Fitting an antibody to a helix and its neighboring strands

The surface this antibody covered centered on a helix, where hydrophobic side chains sat among charged ones, and extended onto nearby strands and loops. It belonged to a short-chain dehydrogenase/reductase from the Terrabacteria group, possibly just one domain of the protein. All structures and binding outcomes here came from computation, and none was measured.

Target sequence: MTKTILITGTSSGLGKGTARLFAHEGWNVVATMRRPEEERDLVQLPNVLVTRLDVQDRVSIVSAIEAAIARFERIDAVFKVVRRQ

Starting antibody Fv: VH: QVQLLESGGKLVKPGGSLRLSCAASGFTFSNKRFIWIRQAPGKGLEWISYISGNGGRTIYADSLMGRFTISRDNAKNSLYLQMNSLRTEDTAVYYCARISVGVDIDFNIYDYLSHWGQGTLVTVSS VL: DIVMTQSPLSLPVTPGEPASISCRSSQSLVNDNGFNLLEWYLQKPGQSPQLLIYLASDRASGVPDRFSGSGSGTDFTLKISRVEAEDAGVYYCMQNLEYPWTFGGGTKVEIK

This is the structural model for those sequences.
Amino acid sequence: MTKTILITGTSSGLGKGTARLFAHEGWNVVATMRRPEEERDLVQLPNVLVTRLDVQDRVSIVSAIEAAIARFERIDAVFKVVRRQ
Amino acid sequence: QVQLLESGGKLVKPGGSLRLSCAASGFTFSNKRFIWIRQAPGKGLEWISYISGNGGRTIYADSLMGRFTISRDNAKNSLYLQMNSLRTEDTAVYYCARISVGVDIDFNIYDYLSHWGQGTLVTVSS
Amino acid sequence: DIVMTQSPLSLPVTPGEPASISCRSSQSLVNDNGFNLLEWYLQKPGQSPQLLIYLASDRASGVPDRFSGSGSGTDFTLKISRVEAEDAGVYYCMQNLEYPWTFGGGTKVEIK
């Protein structure tokens, strides 16, 4: 069964690059971000789910994981991108 | 307010059929996973079936021997259990339950049964 | 299906005394990442079951530290260091390594 990775902060930078890399390597990717409706590139990739996750909002974290399971039935890895402020 | 309400339990004769319903409210139903669990009088909990959010995956305990079918109608926020070829050992209170996701501070992800209905009694007797 | 065997079936306990409940699975509950997918639930009279322990040994949020889970592979234990009146009810172990998830037979803890 194809493995699934959930990645935070995928709207740009390291997170977006990581999402592309895993999708290219044949993983299912849950690419999460604060404003998924603005994402135009990752939505074009096969087996990529773009969904909302705000690390300050526990409900959004749970909702993103539930969306991932509904789409791909499993989560094998979580990649948490830490942003400097 | 999250609520699950089972209905349809009644007295049926062995060999009969019965459909149970579980009405859900207070949450987004369509992406949640559900199970049916039963409890025979004076006995413990028995997990009997599972359905995925879109209904595409269903799983049954081996003890059911193919006699039960779980289904869902996401437009009606409802979960169903079709029970056929009923036997006296199927006598139980039947619960529907919602599977939820927990995430701890170390980012460990786990599934758990967060909400249960009140149950509906099925009695199979001559 | 994975069979879960729980003992004892009934456990009368004097308040303030320890309690111990055993759960055994018909196969290892260790997943590919090395975690034991075993949970403990308490069903108080007239209530839905509530999660106490996940991943065999981790306490759920709000669960007092007098509850502890231990064990690995096929043998698991729930301990209550000092039983309180509010701990009365039926305790269940459940495996969530594979579907269908299955429960132990339950242990009724009664306060004497």

Numbering runs sequentially along each chain. Residues marked heavy or light, and all substitutions, belong to the antibody. Each trial was compared with the working design, the best one found up to that point.

At the start, heavy V101, V103 and I109 in CDR-H3 gathered around target I65, while heavy F107 reached target I61, V78 and K80. Heavy R33 rested against target I69. Heavy K32 formed a salt bridge with target E66, as did heavy R57 with target E73.

In the first trial, heavy V101M+V103A was predicted to bind much more loosely. Methionine extended the contact with target I65 and E66 to V62 and I69, but alanine gave up valine's packing against target I65 and its backbone hydrogen bond to R58. Heavy R33 also left target I69. These losses may have outweighed the added reach.

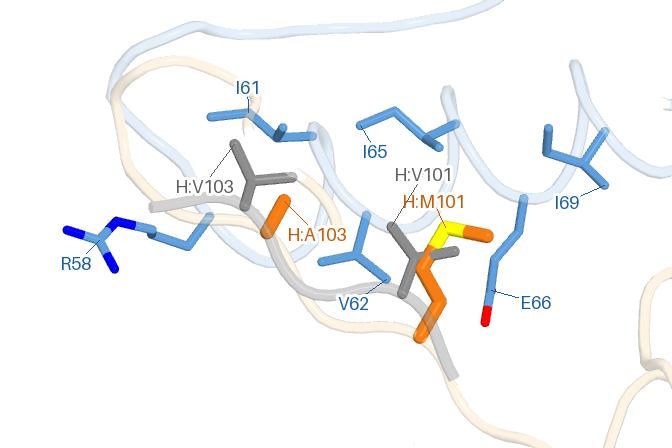
Heavy V101M+V103A near target R58, V62, I65, E66 and I69, with old side chains in gray, new ones in orange and target residues in blue. Only one of the repeated predictions is pictured each time, with dashes for its possible hydrogen bonds; the text goes by what most predictions agree on, which may be fewer bonds.

The next change was heavy K32Y, and the computed outcome was a steep decline. Tyrosine still lay against target E66, with a hydrogen bond replacing the salt bridge. Farther away, heavy F107 lost target V78, so the cost may not have been purely local.

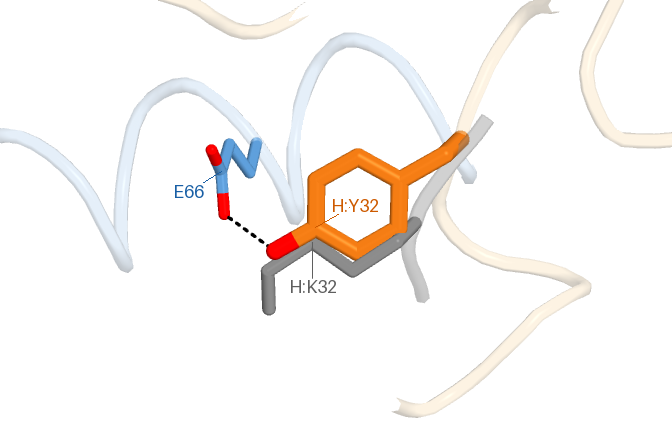
Heavy K32Y beside target E66.

Grafting heavy R57Y+F107I onto the working design greatly loosened its predicted grip. Tyrosine traded the salt bridge with target E73 for contact with M1. Isoleucine kept target I61 and K80 and reached V55, but missed V78, while heavy K32 and V101 both lost target E66. New hydrogen bonds to target K80 evidently did not compensate.

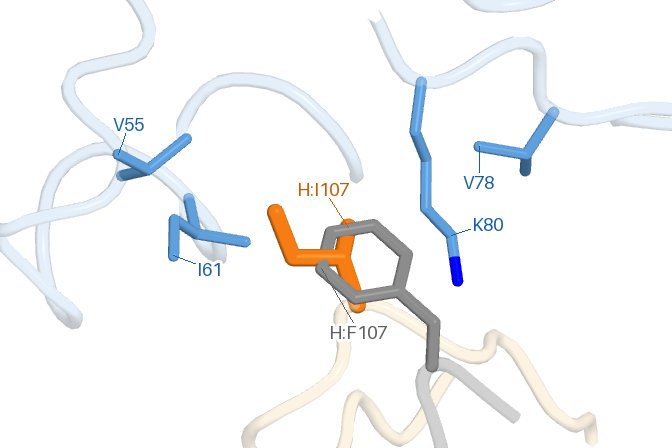
Heavy F107I among target V55, I61, V78 and K80.

Judged against the working design, the modelled hold of heavy R33S+S100T was far looser. Arginine had rested against target I69, which the short serine failed to reach. Heavy S100 had only grazed target E66, and threonine made no lasting contact. The lost arginine packing was a plausible cause, though it was not tested alone.

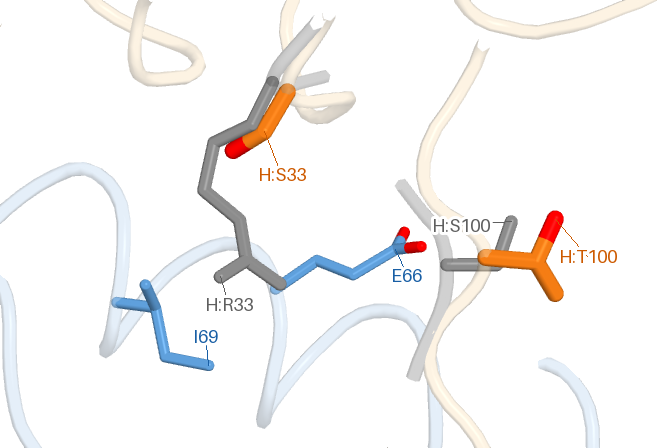
Heavy R33S+S100T with target E66 and I69.

Heavy K32I did not appreciably alter predicted binding. The salt bridge to target E66 disappeared and isoleucine scarcely met that residue, while heavy N31 picked up target A70 and heavy V103 picked up target I61. The bridge therefore looked dispensable, and its loss alone could not explain the tyrosine result. The starting design stayed in place.

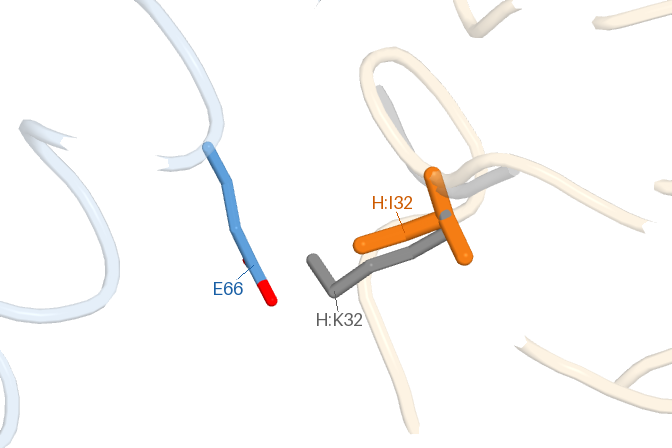
Heavy K32I beside target E66.

Heavy F107W raised predicted binding. Tryptophan kept phenylalanine's contacts with target I61, V78 and K80 and added T8, L53 and V55, while heavy V103 gained target I61. The larger ring system probably covered this mostly hydrophobic patch between helix and strands more completely. This became the working design.

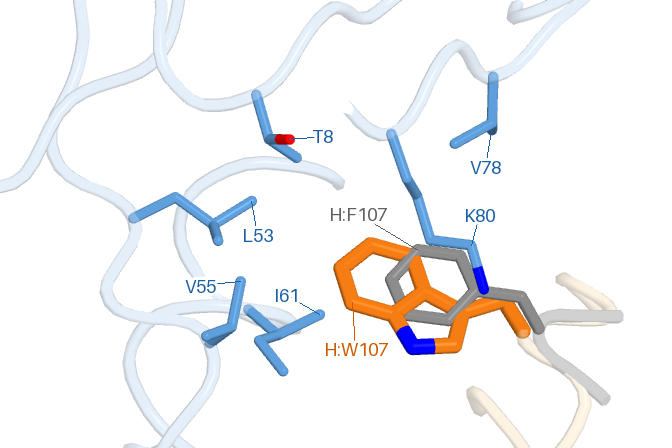
Heavy F107W among target T8, L53, V55, I61, V78 and K80.

With heavy N31R+S52Y+V103M+W107T, the antibody was expected to bind much more loosely. The model could not place it reliably, leaving no new contacts to interpret. Replacing the broad tryptophan with a small, polar threonine was an obvious suspect, but the other substitutions could also have contributed.

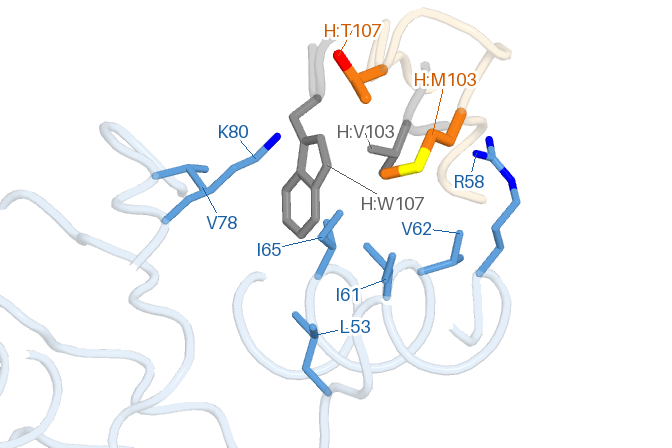
Heavy W107T and V103M with target L53, R58, I61, V62, I65, V78 and K80.

For heavy Y50D+R57K+D104N+I109L, the computed outcome was a large decline. Leucine kept target I65 and I75 and added V78. Heavy position 50 stayed clear of the target, heavy 57 remained at the fringe of target E73, and heavy 104 lost a faint contact with target R58. The contacts did not explain a drop this large.

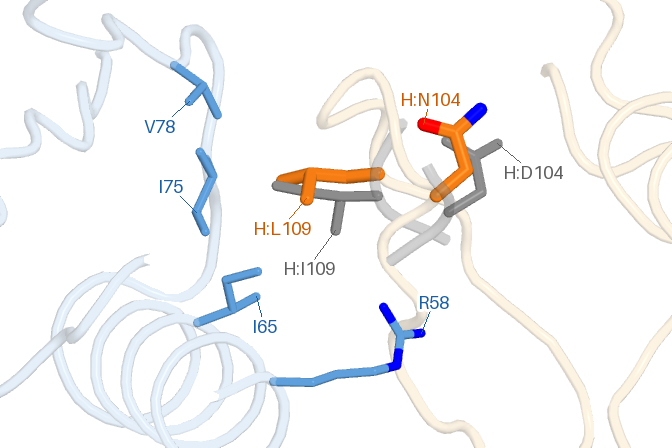
Heavy I109L and D104N near target R58, I65, I75 and V78.

Introducing heavy V103A alone loosened the predicted grip. The backbone hydrogen bond to target R58 survived, but the packing against target I61 and I65 vanished. New hydrogen bonds elsewhere did not rescue it, suggesting that valine's branched side chain provided useful hydrophobic cover for the helix.

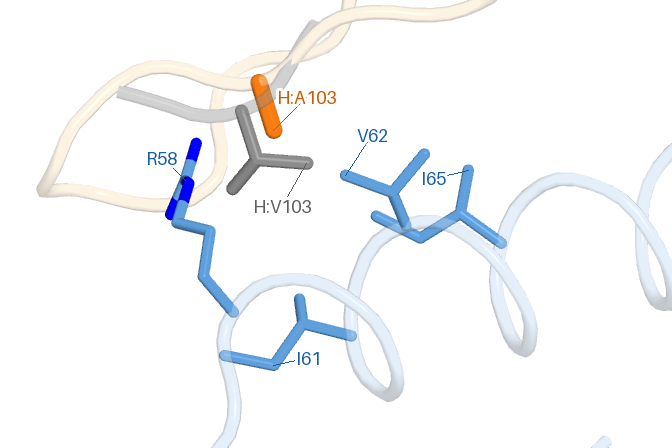
Heavy V103A facing target R58, I61, V62 and I65.

The modelled hold of heavy Y50D+S100R+D104E+I109F was far looser than the working design's. Phenylalanine added target V78 to I65 and I75, arginine only skimmed target V62 and E66, and neither new acid engaged the target. Again the contacts offered little explanation. Both trials containing Y50D fared badly, perhaps because the tyrosine supported the antibody's loops, but neither isolated it.

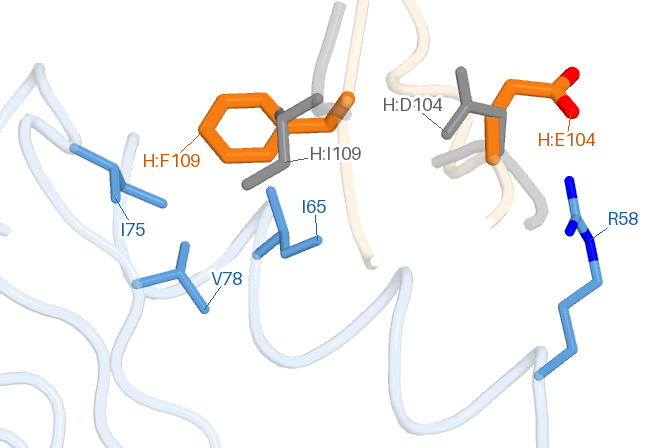
Heavy I109F and D104E near target R58, I65, I75 and V78.

Heavy S52N left predicted binding about the same. Serine had hardly reached target E73, whereas asparagine lay against it and made a hydrogen bond, and heavy R57 regained its salt bridge there. Exposed polar contacts compete with water, which may be why these brought no clear benefit. The substitution was not kept.

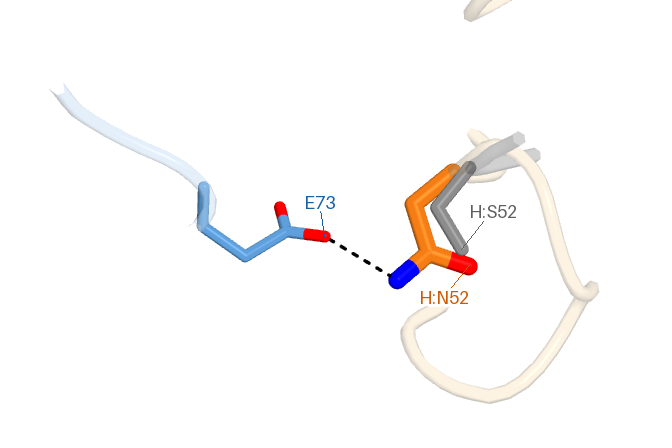
Heavy S52N beside target E73.

Heavy N54R+V101W+V103M+D104P sharply lowered predicted binding. Tryptophan spread across target V62, I65, E66 and I69. Methionine retained target I61 and I65 but lacked the backbone hydrogen bond to R58, and heavy K32 lost target E66. Arginine stayed marginal at target A70, and proline made no lasting contact. Added bulk and a backbone-constraining proline may have displaced CDR-H3.

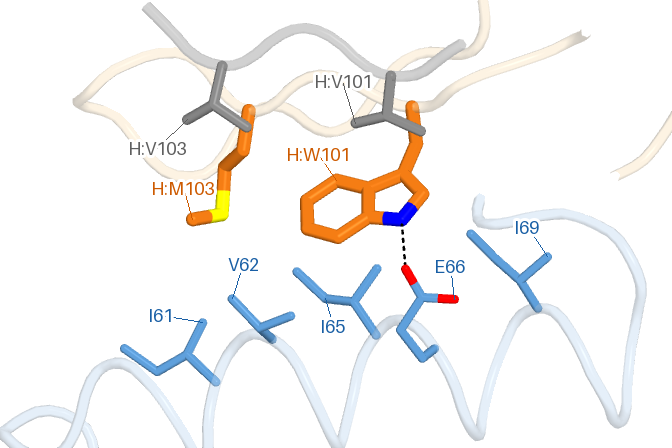
Heavy V101W and V103M with target I61, V62, I65, E66 and I69, the old binder overlaid on the new pose.

The heavy D104S variant was predicted to bind much like the working design. Aspartate and serine each just brushed target R58, so the negative charge apparently contributed little despite the nearby arginine. Aspartate was retained.

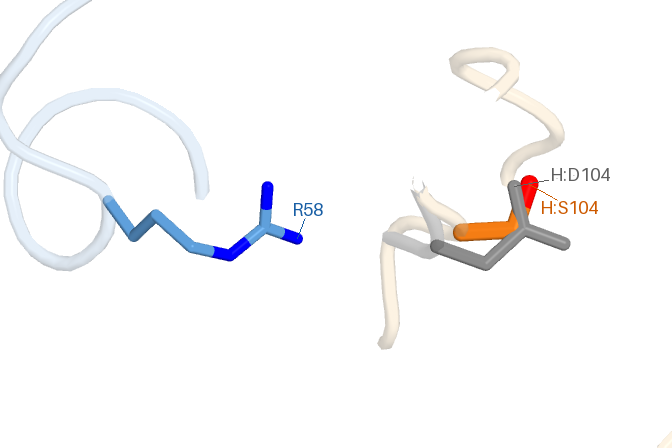
Heavy D104S near target R58.

The next trial combined heavy S114A + light N33K, and the computed outcome was an improvement. Heavy position 114 had no stable target contact in either form, and lysine lost asparagine's hydrogen bond to the backbone of target D76. Heavy N31 settled against target E66, A67 and A70, while heavy V103 lost target I61. A shifted pose or attraction between lysine and target D76 might have helped, but the contacts gave no clear answer. Both substitutions were carried forward.

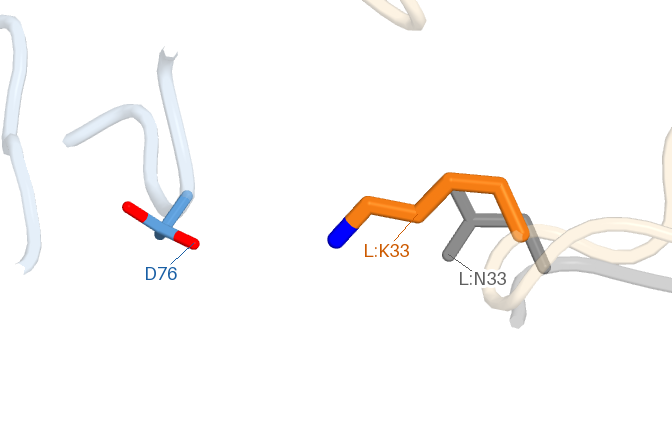
Light N33K near target D76, the old binder overlaid on the new pose.

Adding heavy S100N left the predicted grip essentially unchanged. Neither serine nor asparagine engaged the target, consistent with this position contributing little directly. The working design kept its serine.

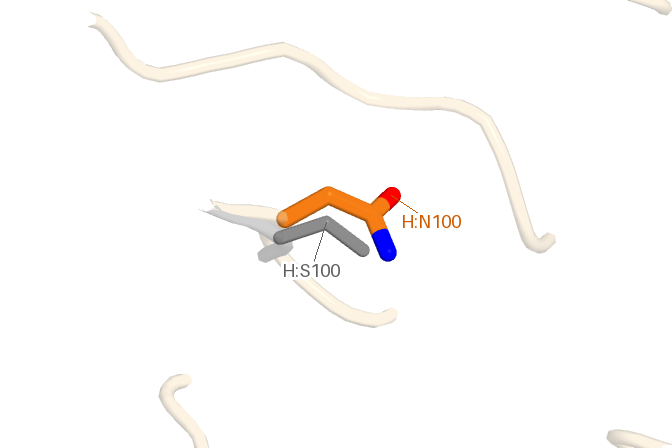
Heavy S100N, with no target residue close enough to be drawn.

Against the working design, heavy N31D+S52N+G53A+I109N had a firmer modelled hold. Heavy N52 made a hydrogen bond to target E73, heavy A53 nestled against target A70, and heavy N109 kept target I65 while trading I75 for I69. Heavy V101 gained target I69, and heavy V103 gained target V62. Meanwhile, heavy D31 largely withdrew from the helix, heavy K32 lost its salt bridge, and heavy N54 lost a hydrogen bond to target A70. A closer fit along the helix may have outweighed those losses, though no single substitution could be credited. All four were kept.

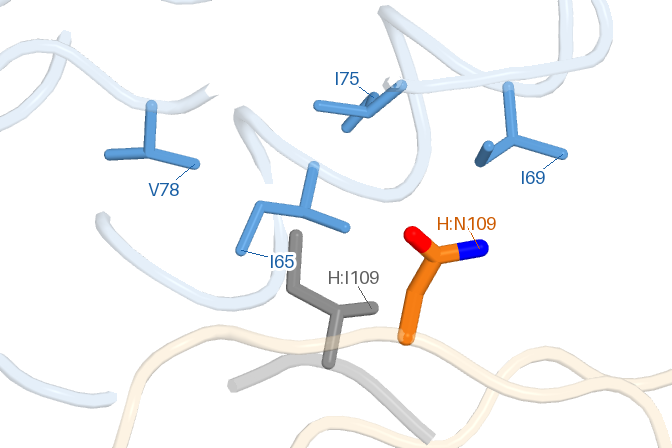
Heavy I109N with target I65, I69, I75 and V78.

Heavy R57F reduced predicted binding. Phenylalanine still lay against target E73 but could not form arginine's salt bridge, and heavy N52 lost its packing there too. This suggested that the glutamate preferred a charged partner to a nonpolar ring. Arginine stayed.

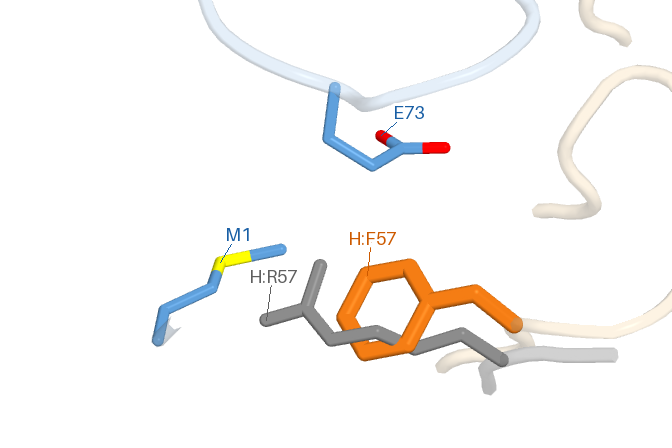
Heavy R57F with target M1 and E73.

The best design overall carried heavy N31D+S52N+G53A+F107W+I109N+S114A and light N33K. It was predicted to bind far better than the start, with a confidently modelled interface.

Final antibody Fv: VH: QVQLLESGGKLVKPGGSLRLSCAASGFTFSDKRFIWIRQAPGKGLEWISYINANGGRTIYADSLMGRFTISRDNAKNSLYLQMNSLRTEDTAVYYCARISVGVDIDWNNYDYLAHWGQGTLVTVSS VL: DIVMTQSPLSLPVTPGEPASISCRSSQSLVNDKGFNLLEWYLQKPGQSPQLLIYLASDRASGVPDRFSGSGSGTDFTLKISRVEAEDAGVYYCMQNLEYPWTFGGGTKVEIK

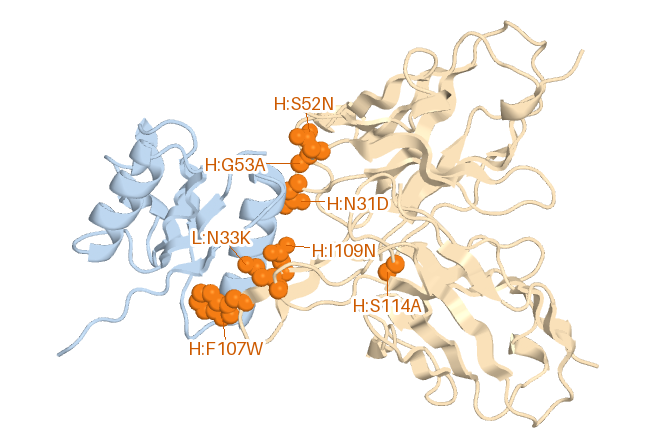
The final complex, with the target in pale blue, the antibody in pale orange and side chains that differ from the start as orange spheres.

On this target, the predictions favored a large aromatic side chain at heavy 107, with tryptophan covering target T8, L53, V55, I61, V78 and K80. Along the helix, they favored valine over alanine at heavy 103, lying against target V62 and I65 with its backbone bonded to R58. Heavy V101, R33, A53 and N109 completed the cover of target I65, E66, I69 and A70, though their individual contributions were not isolated.

At the polar edge, the predictions favored arginine at heavy 57 for target E73, accompanied in the final model by hydrogen bonds from heavy Y50 and N52. Light K33 ended up hydrogen-bonded to the backbone of target D76. The salt bridge to target E66 and the charge at heavy 104 appeared optional.

The computed results argued against alanine at heavy 103 and against tyrosine at heavy 32 or phenylalanine at heavy 57. Combinations that shrank heavy 33 or 107, enlarged heavy 101 or put aspartate at heavy 50 also fared poorly. Extra bulk was clearly favored only at heavy 107, where a broad hydrophobic patch lay ready to receive it.